# Mutational analysis of a nanobody designed against a bacterial L,D-transpeptidase

The target was a bacterial L,D-transpeptidase: MDYETQEPQGTIVVDARHRFLYHVGGKGKATRYGTSVGKAGKTWSGEAVIGRMAKWPVWVPTPEHLAEIPNLAKHIHGMPGGPSNPMGARALYLYQGDVDTVYRIHGTHDIKLIGRTATAGCFGLLNIDVIHLYDQVEIGTRVVVLPP

Starting nanobody (both chains are numbered sequentially): QVQLVESGGGSVQAGGSLRLSCAASGQTSNVENFGWFRQAPGKEREGVAALYVQDGSTYYADSVKGRFTVSLDNAKNTVYLQMNSLKPEDTALYYCAALVTPRGLRDRGGYYSYWGQGTQVTVSA

A model of the two together, with the target as the first chain:
């Protein structure tokens, strides 16, 4: 689609306010993806790079998840990737230098969340969309999260 | 940036005990979880015990419940794994790992981003 930006080709631009994510192409073009935005994704803007990538990522429950669903404690060492894993099919981990920001672009199994506010996670895409994006990016890809 | 160094591994007869230590250094104030993992030859790495730093809650794999105890000495930034009633199937390379979540961001699920080099535990029949 048409997308005017000063960001270099290959940059990911996250527009959390409008719940879109853009992968910048050339010549004023970008691929646009619908995204869900969790609590953490609403409160952050800035620049990062992809520092780690994972297919079928492992997920560790937070204390909040354990308070609501105590049986998740069996996954304290990591829930394997799969249908029940809230990170979906892929994860892109955002870093600033050597520091893990703990912000993620990741998949989701729940299509109802796309274009909406989610209760957990950071920036969620449909699994088909995050797989497509994952195959187009690499460690070191620039990521810009726009102000909310 | 958290660095982890394990120690205390060794050889012991079945029924014996060992205490592993994991010394943490660097930006340890952001560590949410410490975890002990192990990997036997030809097997996948598995979780053994974990500790939430905030409230001291502990969790254990079923195979080690009642035999292993994880603890944290905050003054020394050192995590311990007390292993009692050891069995030959406990033979493995044991790793300490840390999950880091910056303050105000704890509502996101995490990943164990920092790992030690491992310490070998060998249990003879």
């Amino acid at each position: 689609m048409d997308y005017e930006t000063q960001e270099p080709q290959g940059t990911i631009v996250v527009d959390a306010r409008h719940r879109f994510l853009y992968h910048v192409g050339g010549k004023g073009k970008a691929t646009r993806y619908g995204t869900s935005v969790g609590k953490a994704g609403k409160t952050w803007s800035g620049e990062a790079v992809i520092g780690r990538m994972a297919k079928w990522p492992v997920w560790v429950p937070t204390p909040e998840h354990l308070a609501e669903i105590p049986n998740l404690a069996k996954h304290i060492h990591g829930m394997p990737g799969g249908p029940s894993n809230p990170m979906g099919a892929r994860a892109l981990y955002l870093y600033q230098g050597d520091v893990d920001t703990v912000y993620r672009i990741h998949g989701t199994h729940d299509i109802k969340l796309i274009g909406r506010t989610a209760t957990a996670g950071c920036f969620g895409l449909l699994n088909i969309d995050v797989i497509h994006l994952y195959d187009q990016v690499e460690i070191g890809t620039r990521v810009v999260v726009l102000p909310p | 940036q958290v660095q982890l160094v394990e120690s205390g591994g060794g050889s012991v007869q079945a029924g014996g005990s060992l205490r592993l230590s994991c010394a943490a250094s660097g930006q340890t104030s952001n560590v949410e979880n410490f975890g002990w993992f192990r990997q036997a030859p030809g097997k996948e790495r598995e979780g053994v015990a974990a500790l939430y730093v905030q409230d001291g809650s502990t969790y254990y794999a079923d195979s080690v419940k009642g035999r292993f105890t994880v603890s944290l000495d905050n003054a020394k930034n050192t995590v311990y794994l007390q292993m009692n009633s050891l069995k030959p199937e406990d033979t493995a390379l044991y790793y300490c790992a840390a999950l880091v979540t910056p303050r105000g961001l704890r509502d996101r699920g995490g990943y164990y981003s920092y790992w030690g080099q491992g310490t070998q535990v060998t249990v003879s029949a």

Structures and binding changes alike came from a model's prediction of each variant's interface, not from measurement.

## 1. Glu32Val

The CDR1 mutation Glu32Val came out ahead of the starting design in the prediction and became the reference. The glutamate had only grazed target Thr62 and Pro63, whereas valine settled against Pro63, whose nonpolar ring probably suited it. Binder Leu105 also gained contact with target Val102.

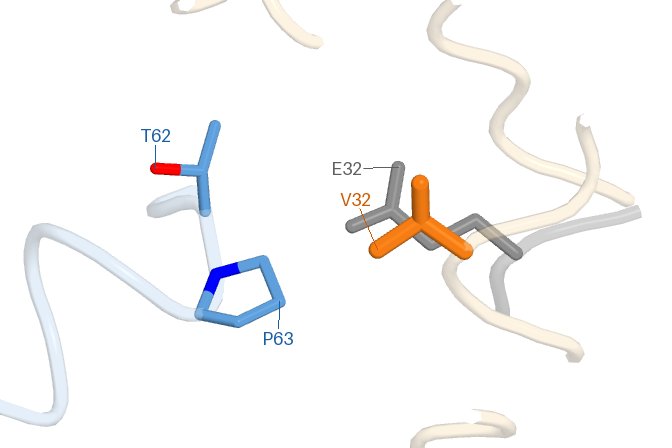
Glu32Val beside target Thr62 and Pro63, with the old side chain gray, the new one orange and the target residues blue. Throughout, dashed lines are the polar contacts of just the one model drawn; a bond that most other predictions lack is treated as absent in the text.

## 2. Ala50Val

In CDR2, Ala50Val was predicted to be severely damaging and was discarded. Alanine had rested against target Ile76 and His77, but with valine the nanobody could not be placed reliably. The space probably accommodated a methyl group and little more.

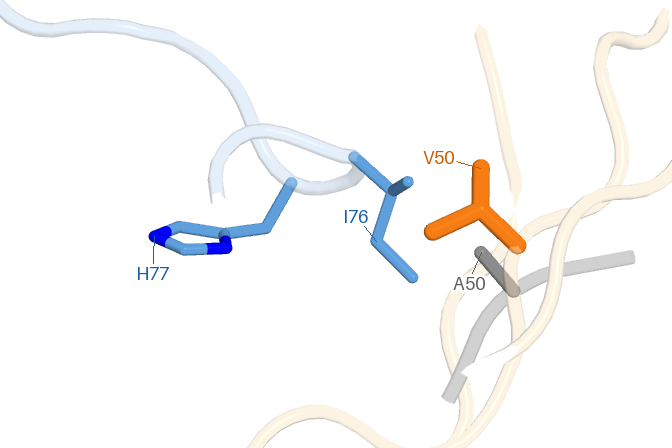
Ala50Val with target Ile76 and His77.

## 3. Gly110Ala

Gly110Ala, in CDR3, came out behind the reference and was not kept. The glycine backbone had been hydrogen-bonded to that of target Val60. With alanine, the nanobody adopted a different pose, and this position formed a backbone hydrogen bond to target Arg52 instead. Close pairing of the main chains may have required glycine's flexibility or small size.

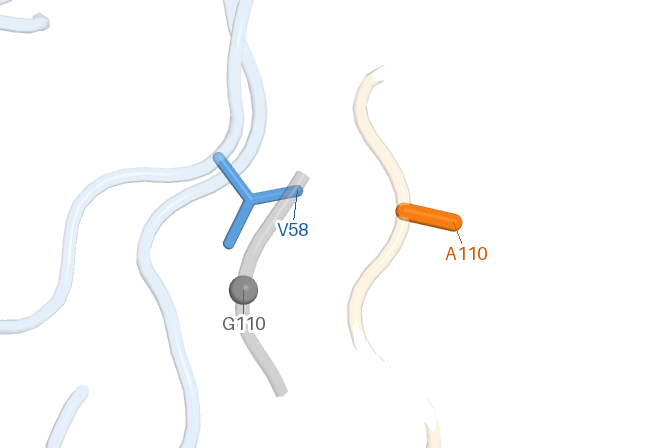
Gly110Ala near target Val58, with the earlier binder superimposed on the new pose.

## 4. Ala50Met

The prediction put Ala50Met far behind, leaving the reference unchanged. Alanine's fit against target Ile76 and His77 gave way to an uncertain binding mode. Because flexible methionine fared as poorly as branched valine, size was the likelier obstacle than shape.

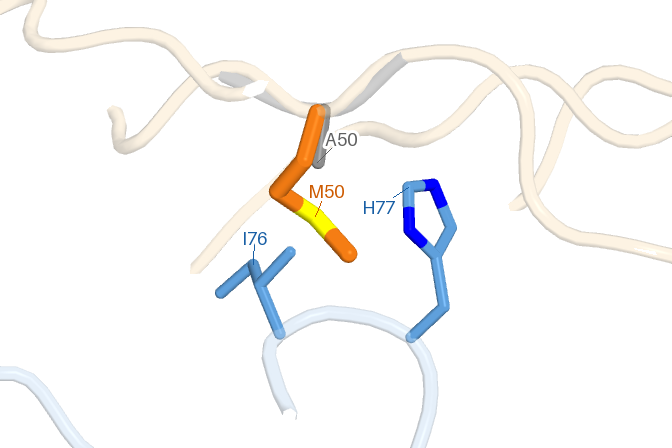
Ala50Met superimposed on the reference pose, with target Ile76 and His77.

## 5. Arg106Thr

The CDR3 mutation Arg106Thr was predicted to be damaging and was dropped. Arginine had made only glancing contact with target Glu64, to which threonine formed a hydrogen bond, but binder Leu105 lost its contact with target Val102. That loss, or the removal of a positive charge near the glutamate, may have outweighed the new bond.

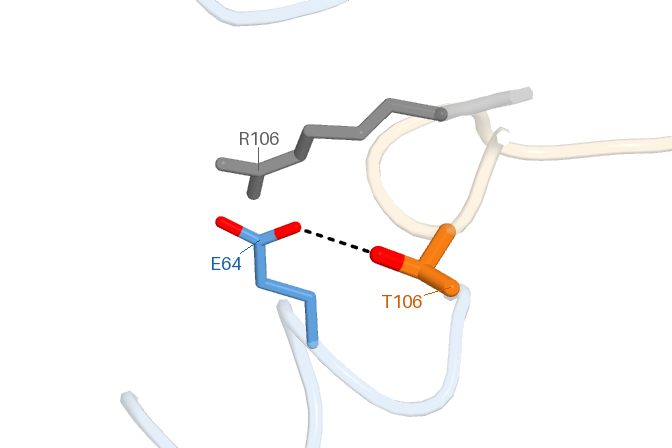
Arg106Thr beside target Glu64, with the earlier binder superimposed on the new pose.

## 6. Tyr59Ile

With Tyr59Ile in CDR2, the design fell far behind in the prediction and was set aside. Tyrosine had lain against target Ala73 and Ile76, whereas isoleucine yielded no dependable complex. Hydrophobic character alone apparently could not replace the ring's reach and flat face.

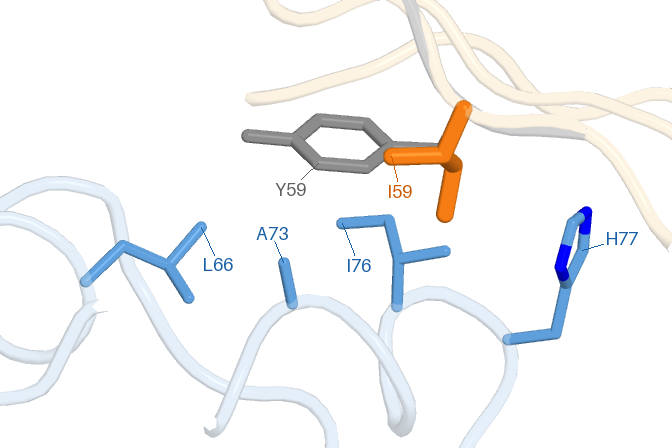
Tyr59Ile superimposed on the reference pose, with target Leu66, Ala73, Ile76 and His77.

## 7. Tyr59Thr

Tyr59Thr was also predicted to be severely damaging, and tyrosine was retained. Without the ring against target Ala73 and Ile76, the nanobody's placement was again uncertain. Both replacements were shorter and β-branched, so neither was likely to span this patch.

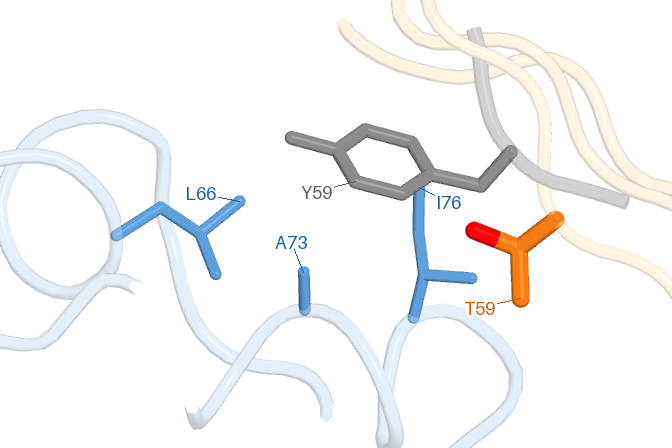
Tyr59Thr with target Leu66, Ala73 and Ile76.

## 8. Arg108Tyr

Arg108Tyr, in CDR3, was predicted to be advantageous and joined Glu32Val in the reference. Arginine had leaned on target Gly121. Tyrosine contacted target Ala40, Arg104, Ala120, Gly121 and Cys122, and hydrogen-bonded to Arg104 and the target's Val102 backbone. A neutral ring plausibly suited the surroundings of Arg104 better than another positive charge. Elsewhere, binder Tyr59 reached target Leu66, and binder Asp107 gained a backbone hydrogen bond to target His65.

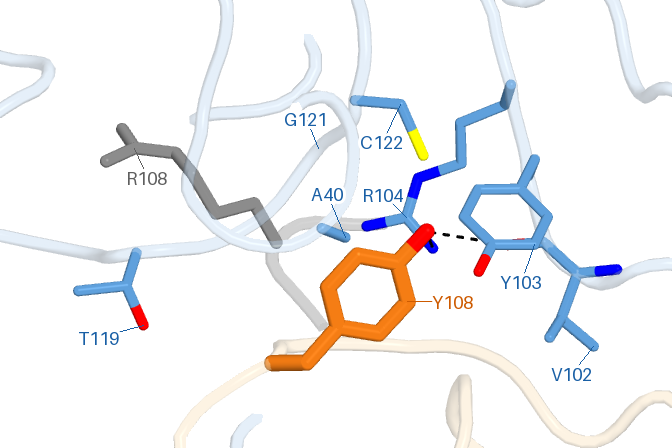
Arg108Tyr among target Ala40, Val102, Arg104, Gly121 and Cys122, with the earlier binder superimposed on the new pose.

## 9. Arg106Ser + Asp107Val + Tyr108Lys + Ser113Thr

The combination Arg106Ser + Asp107Val + Tyr108Lys + Ser113Thr came out far behind and was discarded. In the reference, binder Arg106 and Asp107 had formed salt bridges with target Glu64 and Lys39, respectively. Binder Tyr108 had engaged target Arg104, while binder Ser113 had skimmed target Asp100 and Val102. The variant had no reliable binding mode. Lost charge pairing and a lysine near Arg104 could both have contributed, but no individual mutation could be blamed.

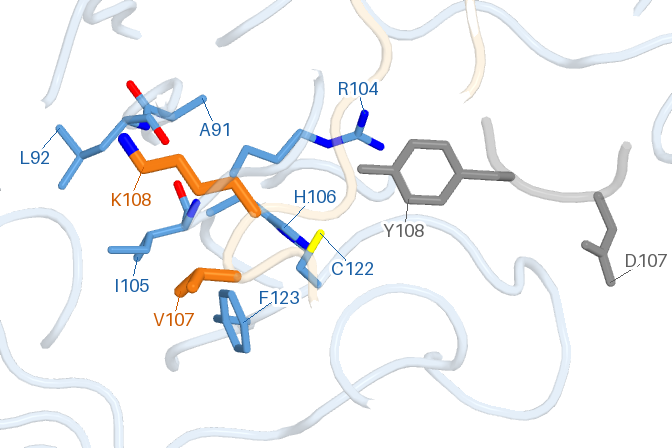
Tyr108Lys and Asp107Val superimposed on the reference pose, with target residues including Arg104, His106 and Cys122.

## 10. Ser113Asn

Ser113Asn, in CDR3, was predicted to be highly damaging and was not adopted. Serine had only brushed target Asp100 and Val102, and asparagine formed a hydrogen bond to Asp100. However, binder Tyr59 exchanged target Leu66 for Lys74, binder Asp107 lost its bond to target His65, and binder Tyr108 left target Cys122. The larger side chain may have shifted the nanobody, although these changes did not fully explain so large a decline.

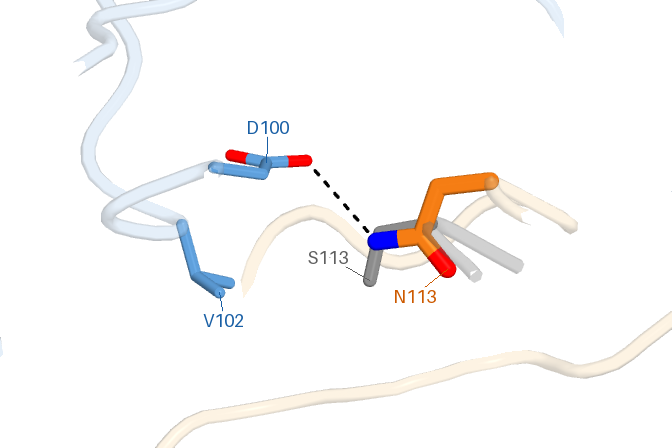
Ser113Asn with target Asp100 and Val102.

## 11. Pro102Leu

The CDR3 mutation Pro102Leu was predicted to be tolerated, finishing about level with the reference without replacing it. Proline had contacted target Val102 and Tyr103, of which leucine kept only Val102. Gains and losses elsewhere seemed to cancel: binder Ser113 gained a hydrogen bond to target Asp100, for example, while binder Tyr108 lost its bond to target Arg104.

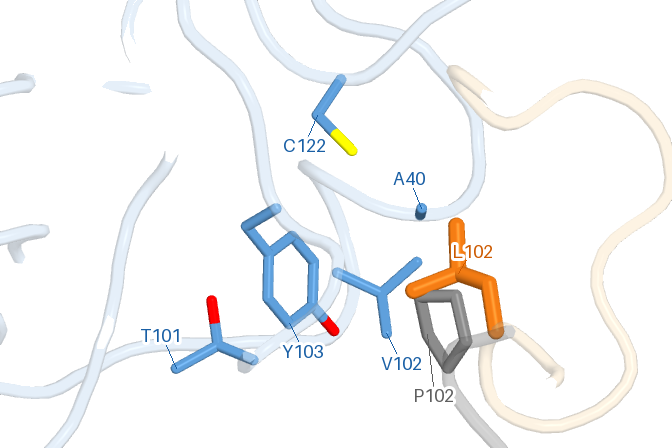
Pro102Leu with target Ala40, Thr101, Val102, Tyr103 and Cys122.

## 12. Pro102Arg

At the same position, Pro102Arg came out ahead in the prediction and was carried forward. Arginine preserved proline's contacts with target Val102 and Tyr103, extended them to Thr101 and hydrogen-bonded to that residue's backbone. A long aliphatic stem with a hydrogen-bonding tip probably offered what leucine could not. Binder Tyr111 and Ser113 gained hydrogen bonds to target Arg52 and Asp100, respectively, although binder Asp107 lost its bonds to target Lys39 and His65.

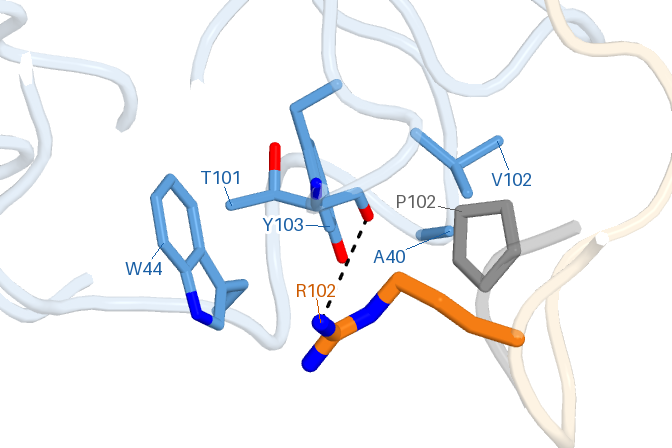
Pro102Arg with target Ala40, Trp44, Thr101, Val102 and Tyr103.

## 13. Asn33Val + Leu105Val + Asp107Tyr + Tyr108Thr

Together, Asn33Val + Leu105Val + Asp107Tyr + Tyr108Thr were predicted to be roughly neutral, so the reference stood. Binder Val33 rested on target Ile76, which asparagine had scarcely reached, and binder Val105 kept leucine's contacts with target Val102 and Tyr103. Binder Tyr107 replaced aspartate's marginal contacts by lying along target Glu64, His65 and Glu68, hydrogen-bonding to the last. Binder Thr108 gave up the ring's contact with target Val102 and made a backbone hydrogen bond to target Trp59. Opposing effects may have balanced, but they could not be separated.

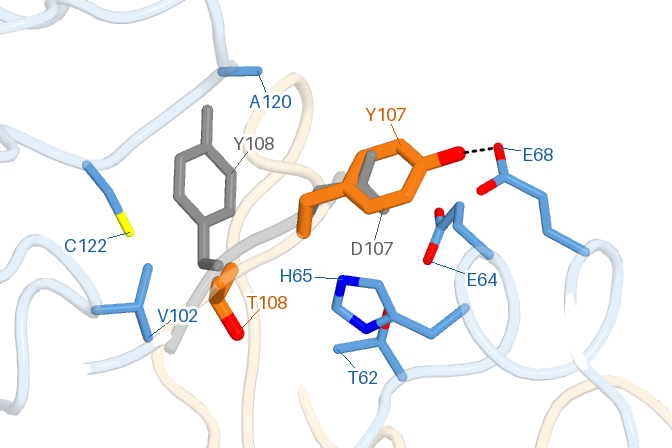
Asp107Tyr and Tyr108Thr with target residues including Glu64, His65, Glu68 and Val102.

## 14. Asp107Ile

Asp107Ile came out behind in the prediction and was dropped. Like aspartate, isoleucine only skirted target His65 and Ala120, while binder Arg102 lost its hydrogen bond to the backbone of target Thr101. The mutation seemed to add hydrophobic surface without burying it.

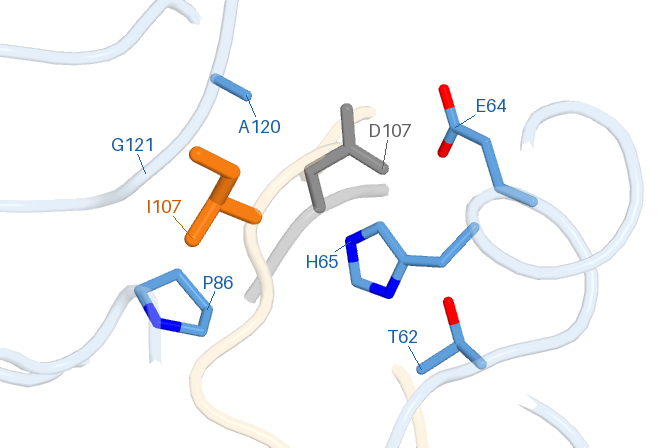
Asp107Ile with target residues including His65, Ala120 and Gly121.

## 15. Val32Glu + Asn33Leu + Gln54Arg + Asp107Tyr

The combination Val32Glu + Asn33Leu + Gln54Arg + Asp107Tyr was predicted to be advantageous and became the reference. In CDR1, the restored Glu32 kept valine's contact with target Pro63, and Leu33 closed on target Ile76. In CDR2, where glutamine had lacked a steady partner, Arg54 met target Pro63 and formed a salt bridge with Glu64. Binder Tyr107, unlike the loosely engaged aspartate, covered target Glu64, His65, Glu68, Thr119 and Ala120 and hydrogen-bonded to Glu68. Better packing and charge complementarity along this acidic helix were plausible causes, though no mutation was isolated.

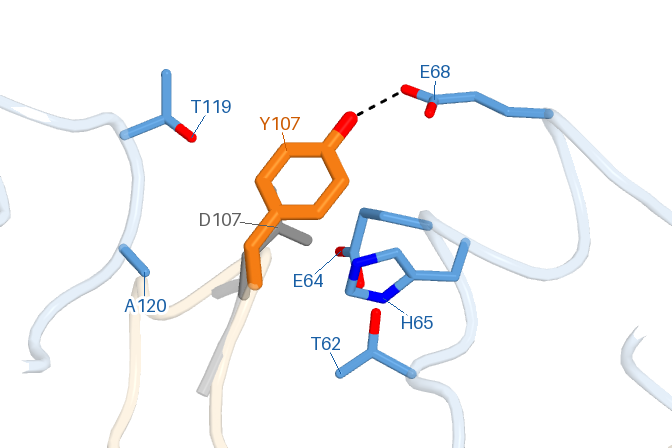
Asp107Tyr with target Thr62, Glu64, His65, Glu68, Thr119 and Ala120.

## The resulting design and the target's preferences

Design 15 was the best overall, coming out far ahead of the start in the prediction. Its net mutations were Asn33Leu + Gln54Arg + Pro102Arg + Asp107Tyr + Arg108Tyr.

Final sequence: QVQLVESGGGSVQAGGSLRLSCAASGQTSNVELFGWFRQAPGKEREGVAALYVRDGSTYYADSVKGRFTVSLDNAKNTVYLQMNSLKPEDTALYYCAALVTRRGLRYYGGYYSYWGQGTQVTVSA

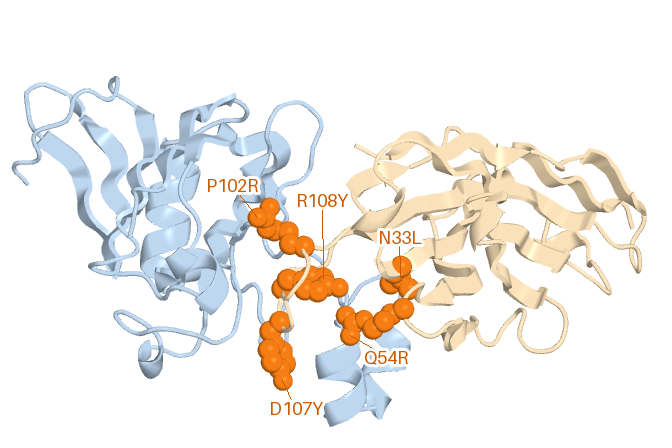
The final complex, with the target pale blue, the binder pale orange and side chains differing from the start shown as orange spheres.

The predictions favored a very small side chain at binder position 50 and tyrosine at 59, both against the target patch around Ile76. In CDR3, they favored glycine at 110 for backbone pairing with target Val60, serine at 113 beside target Asp100, arginine at 102 along target Thr101 to Tyr103, and tyrosine at 108 near target Val102 and Arg104. Binder Leu33 on target Ile76, with binder Arg54 and Tyr107 on the acidic helix, was favored only as part of a group. Valine at binder position 32 helped early but was dispensable in that setting.

The predictions disfavored added bulk at binder positions 50, 110 and 113, β-branched replacements for the ring at 59, threonine at 106 and isoleucine at 107. A new hydrogen bond did not by itself make a design better in the prediction, so each had to be weighed against the contacts lost elsewhere.